# Minibinder edits against AseR

The target is the bacterial HTH-type transcriptional repressor AseR.

Target sequence: MDELLSLFKALSDETRLRIVKLLENGELCVCHLVAAVNMSQPKVSFHLKALKEAGLVKDRREGKWMHYRLNESDLFKRLLFLSIADRVTEEEMADDRRRLEAFMASRAEELPDVSAGCCAGA

Starting binder sequence: SSRRNAYLILYYFLIGDRERAERLARRVIEREGGKSEEETEKIIEAAYELAKGMDIEKVRRAIEALSQ

Computed backbone of the complex, before any changes:
């Protein structure tokens, strides 16, 4: 019961639902998420911490940067993520996607040092 | 992949094959460490309810994409 309540509490936030949707296709660096949701890094990090503590995301350190992905370790979580992905439309995510694409394009034009900081492959 | 089995469960519910959906769900839950029968039944029912809101063609295409 307490574990299930934690999941729903963590998902009762528009920004965290957007983060889950953005992670639907794989891992993203924290800077990609910051650009996409158009919030300060401390605010995004707060949301990522809440998702991680609820067991909804996993982090991975690469160099000095943190990467995040959905925690798909059990069937219930996978079903939950698929439900979110289906109900949060691409129209609703259009601005997030646009900002992410613009960020990726600008980083491709910058020096490798900047890219290495938040240029987790893809 | 693990995501593929979730889509397959949803697909089986959408085509009305409850028996296959439940059998797959129970196998996946067992492989992932198992759960109580009560919790398993709740997860299966949740999958059934989630399937009702989904587009069968979108689910089919997702399964095909994940199979490559």
């Amino acid at each position: 019961m307490d574990e299930l309540l934690s999941l729903f509490k963590a998902l009762s936030d528009e920004t965290r639902l957007r983060i889950v949707k953005l992670l639907e296709n794989g891992e993203l660096c924290v800077c990609h998420l910051v650009a996409a949701v158009n919030m300060s890094q401390p605010k995004v990090s707060f949301h990522l911490k809440a998702l991680k503590e609820a067991g909804l995301v996993k982090d991975r350190r690469e160099g000095k940067w943190m990467h995040y992905r959905l925690n798909e370790s059990d069937l219930f979580k996978r079903l939950l993520f698929l439900s979110i992905a289906d109900r949060v439309t691409e129209e609703e995510m259009a601005d997030d996607r646009r900002r992410l694409e613009a960020f990726m394009a600008s980083r491709a034009e910058e020096l490798p040092d900047v890219s290495a900081g938040c240029c987790a492959g893809a | 992949s693990s995501r593929r089995n979730a889509y397959l469960i949803l697909y089986y519910f959408l085509i009305g094959d409850r028996e296959r959906a439940e059998r797959l769900a129970r196998r996946v839950i067992e492989r992932e460490g198992g759960k109580s029968e009560e919790e398993t039944e709740k997860i299966i029912e949740a999958a059934y309810e989630l399937a009702k809101g989904m587009d069968i063609e979108k689910v089919r295409r997702a399964i095909e994409a994940l199979s490559q």

All structures and effects on binding described here are computed predictions, not measurements.

1. With A6Y in place, the binder is predicted to fall far short of the starting design, the first incumbent. A6, on helix 1, lightly brushes target L75, R78, L79 and L82. The tyrosine variant cannot be placed reliably on the target, which suggests that this enclosed spot has no room for a ring.

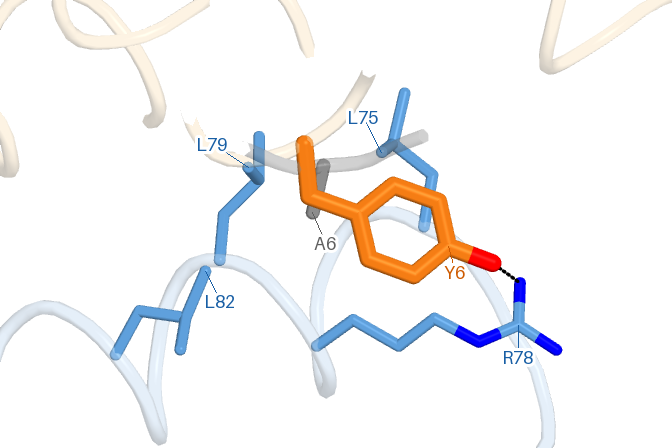
A6Y beside target L75, R78, L79 and L82, with the old side chain gray, the new one orange and target residues blue. Throughout, dashed lines are the polar contacts of just the one model drawn; a bond that most other predictions lack is treated as absent in the text.

2. Introduced into this binder, D55H is a predicted improvement for binding and is kept. The loop residue D55 has no stable partner, whereas H55 rests against target D86 and hydrogen-bonds to it through both backbone and side chain. Removing a negative charge near that aspartate probably helps too. Elsewhere, the backbones of binder L50 and K52 gain hydrogen bonds to target R87, while binder N5 and I43 lose contacts.

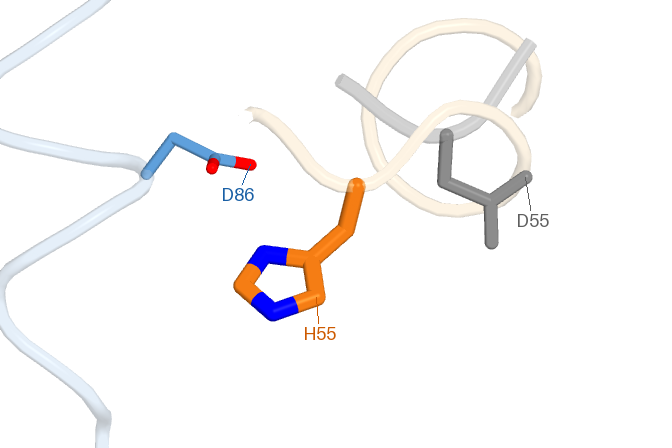
D55H beside target D86.

3. Once V59H is made, the binder is expected to grip the target far more loosely than the incumbent does. V59, on helix 4, grazes target D86. The histidine finds no lasting contact, and binder H55 stops packing against D86, so the larger, more polar side chain may unsettle the neighboring loop.

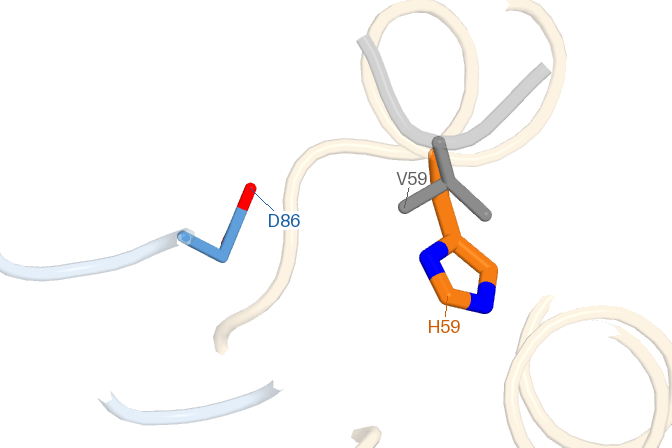
V59H beside target D86.

4. With E32W, L50Y and K52Y in place, the binder is predicted to underperform the incumbent by a wide margin. E32, on helix 2, lies against target D74, hydrogen-bonds to the L75 backbone and forms a salt bridge with R78. On helix 3, L50 touches target L79, L80 and S83, and the backbones of binder L50 and K52 bond to target R87. The variant yields no trustworthy binding arrangement. Lost charge and added bulk are both plausible causes.

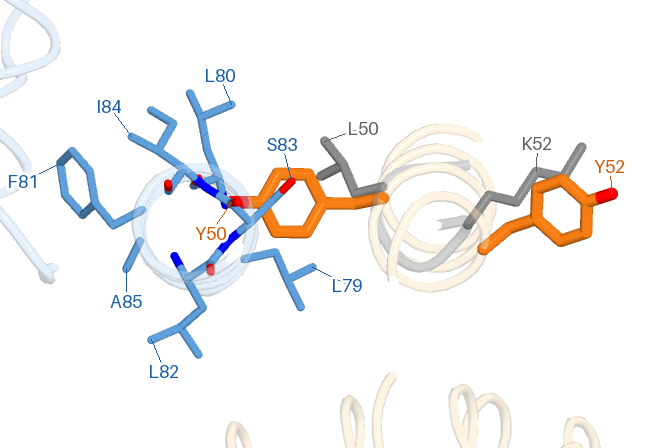
L50Y and K52Y, overlaid on the earlier design's pose, beside target residues L79 through A85.

5. Together, R3W, E32Y and E49N are a predicted setback for binding. R3, on helix 1, forms a salt bridge with target E72 and a hydrogen bond to the E24 backbone. W3 gives these up, although it hydrogen-bonds to E72 and spreads across target L70, R78, F81 and L82. Y32 keeps only a faint touch on target R78, and N49, on helix 3, loses a marginal contact with target R87. The extra packing seems not to repay the lost charge pairs.

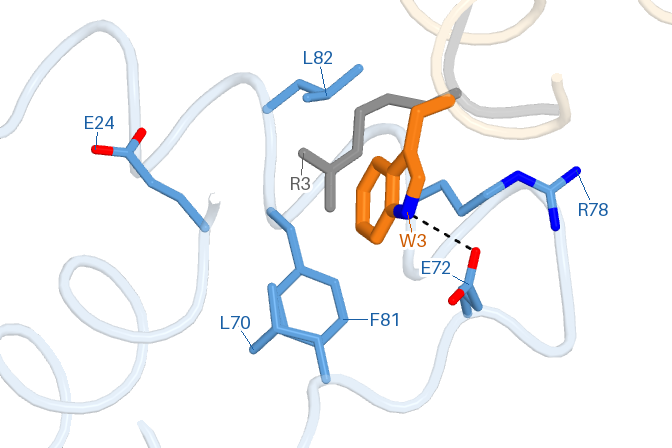
R3W among target E24, L70, E72, R78, F81 and L82.

6. Once R3K is made, the binder is expected to hold the target about as tightly as the incumbent does. Lysine keeps the hydrogen bond to the target E24 backbone and the packing against L82, but loses the E72 salt bridge. That bridge appears dispensable when a long, positive hydrogen-bond donor remains. The incumbent keeps R3.

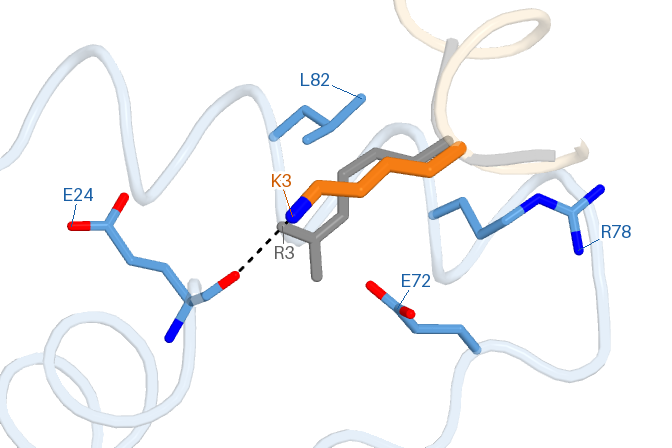
R3K with target E24, E72, R78 and L82.

7. With A46V in place, the modelled binder underperforms the incumbent. Both residues at this helix 3 position sit against target F76. Binder A6 and I43 gain packing, but binder H55 no longer packs against target D86, and binder K58 loses a hydrogen bond to that residue's backbone. The added bulk may shift the binder at the expense of the D86 contacts.

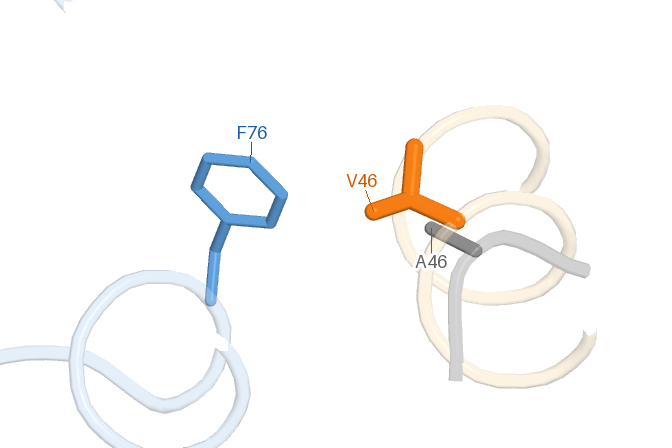
A46V beside target F76.

8. Introduced into helix 1, L10Y is a computed improvement for binding and joins D55H in the incumbent. Leucine contacts target L79 and L82. Tyrosine stays against L79 and adds a hydrogen bond to its backbone, plausibly anchoring a hydrophobic contact with a polar one. Binder A6 and I43 gain packing against target L79 and F76, respectively, while binder R3, L50 and K52 give up some contact.

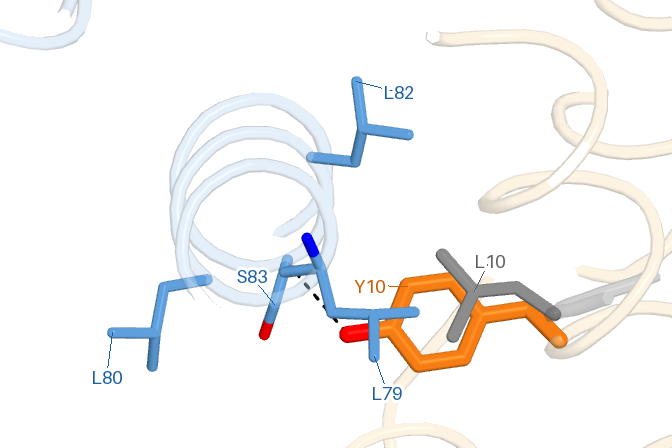
L10Y with target L79, L80, L82 and S83.

9. Once E32V is made, the predicted grip is far looser than the incumbent's. Valine only skims target S73, forfeiting the packing against D74, the hydrogen bond to the L75 backbone and the salt bridge with R78. A short, nonpolar side chain cannot make those polar interactions, which likely explains the drop.

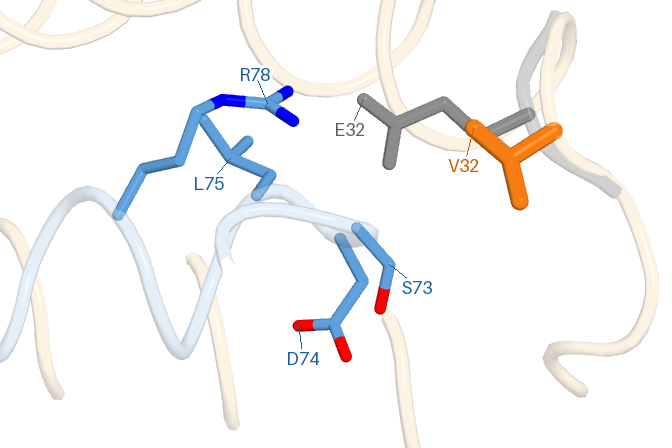
E32V with target S73, D74, L75 and R78.

10. With Y7F in place, the binder is predicted to match the incumbent. Either ring on helix 1 lies against target L82, so the hydroxyl seems to add little. Binder A47 loses contact with target L79 at no evident cost. Y7 stays.

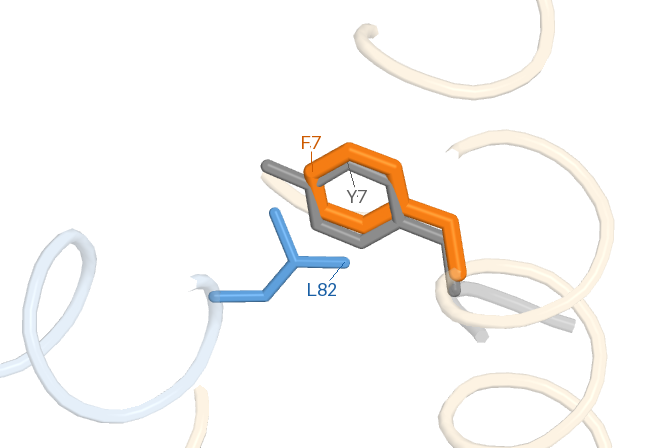
Y7F beside target L82.

11. Introduced together into helix 3, K42R, E49D and L50A are a large predicted setback. The first two edits remove glancing contacts with target M1 and R87, respectively. A50 retains the backbone hydrogen bond to target R87 but no longer reaches S83. New salt bridges from binder K35 and K58 to target D74 and D86 do not compensate. Losing the leucine is a plausible cause, though this round does not isolate it.

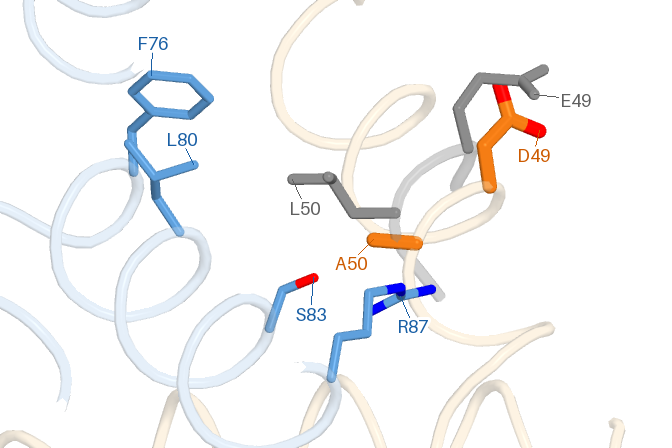
L50A and E49D with target F76, L80, S83 and R87.

12. Once K58M is made, the binder is expected to grip about as tightly as the incumbent does. Both side chains on helix 4 only graze target D86, suggesting that the charge matters little here. K58 stays.

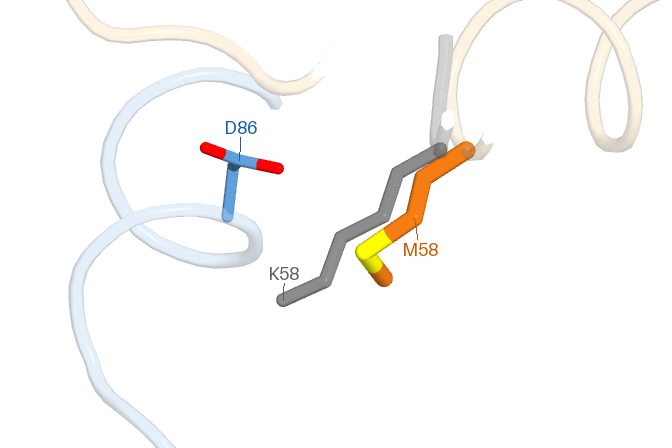
K58M beside target D86.

13. With L14M, K35Y and A46V in place, the binder is predicted to outbind the incumbent, and all three edits carry forward. The loop residue K35 hardly reaches target E3, whereas Y35 hydrogen-bonds to target D74 and lies against D74 and F76. Binder E39 also gains contacts with target M1 and L4. Position 14, on helix 1, has no stable target contact before or after, and position 46 still meets target F76. Since A46V alone was a setback in round 7, Y35 is a plausible contributor, but the effects cannot be separated.

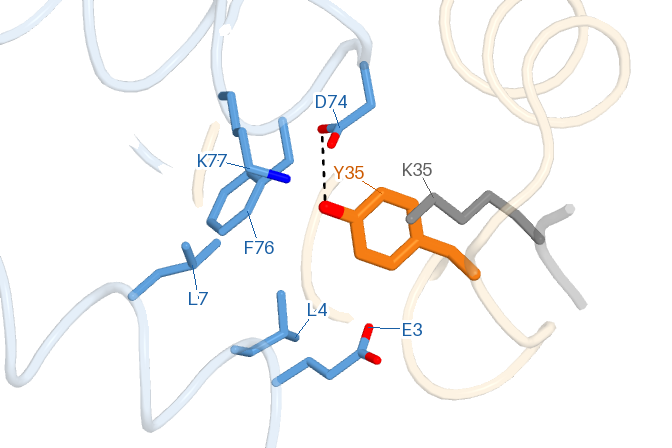
K35Y with target E3, L4, L7, D74, F76 and K77.

14. Introduced into this binder, R3A is a large computed setback for binding. Alanine loses the hydrogen bond to the target E24 backbone and all contact with E72, leaving faint touches on R78 and L82. Binder E39 and K42 also lose packing against target L4 and M1. Given that lysine is tolerated, the position seems to need length and a positive, hydrogen-bonding tip.

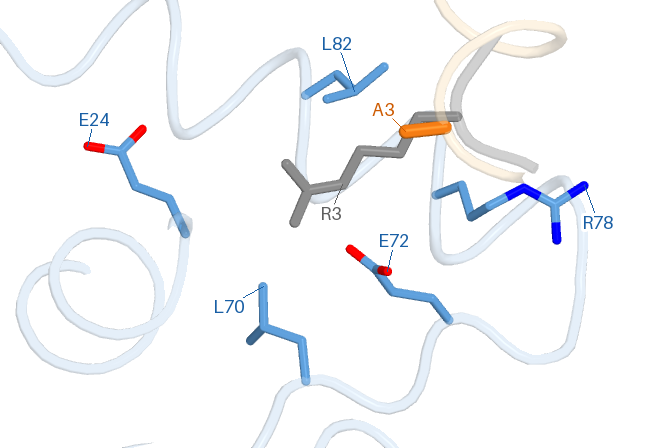
R3A with target E24, L70, E72, R78 and L82.

15. Once Y7R, E32D and L50A are made, the modelled grip is far looser than the incumbent's. R7 still lies against target L82. The shorter D32 keeps the salt bridge with target R78 but loses D74 and the L75 backbone, while A50 again misses target S83. Binder S2 and E39 lose contacts too. Reach may matter at both shortened positions, though no single edit can be blamed.

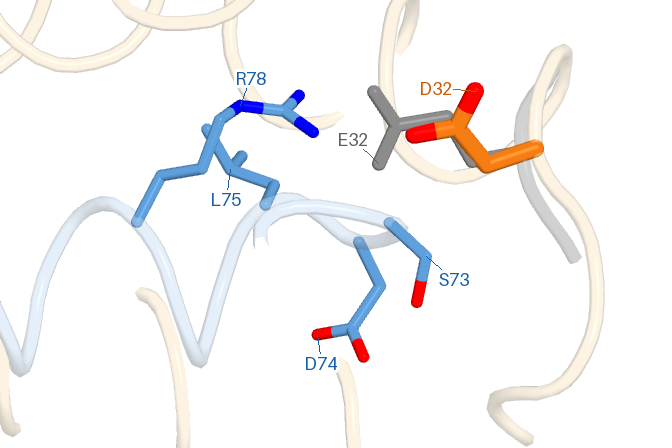
E32D with target S73, D74, L75 and R78.

16. With K42E in place, the binder is predicted to match the incumbent. K42, on helix 3, rests against target M1. Glutamate only brushes M1 and L4, and binder E39 loses its packing against target L4. These contacts appear to be peripheral, and K42 stays.

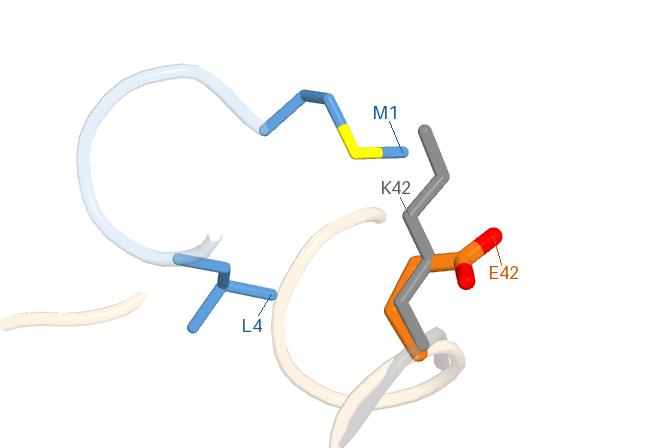
K42E beside target M1 and L4.

The best design is the incumbent from round 13, carrying L10Y, L14M, K35Y, A46V and D55H. It is predicted to bind far better than the start, with a confidently modelled interface.

Final binder sequence: SSRRNAYLIYYYFMIGDRERAERLARRVIEREGGYSEEETEKIIEVAYELAKGMHIEKVRRAIEALSQ

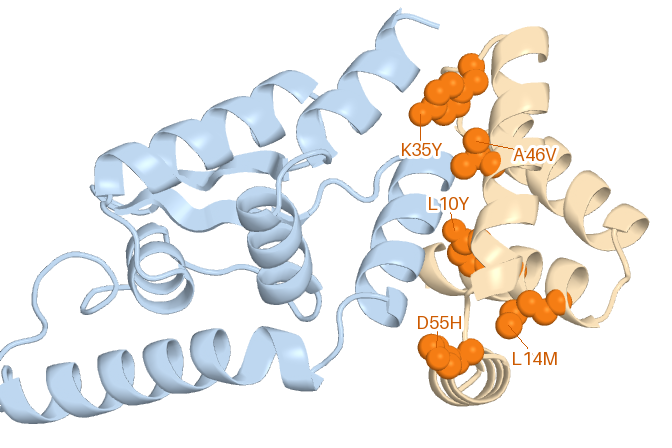
The final complex, with the target pale blue, the binder pale orange and side chains that differ from the start as orange spheres.

The predictions favor a binder that covers target L75, F76, L79 and L82 with hydrophobic side chains and secures that patch with polar contacts. On the binder, they favor arginine or lysine at 3 for the target E24 backbone, glutamate at 32 for target D74, L75 and R78, tyrosine at 10 for target L79, and histidine at 55 for target D86. Tyrosine at 35 and leucine at 50 also look useful, though the evidence comes only from combined edits. Binder position 7 accepts tyrosine or phenylalanine, and positions 42 and 58 tolerate a change of charge. The predictions disfavor a large ring at 6, histidine at 59, alanine at 3 and replacing the glutamate at 32. Valine at 46 is unfavorable as a lone edit and is carried forward only alongside L14M and K35Y.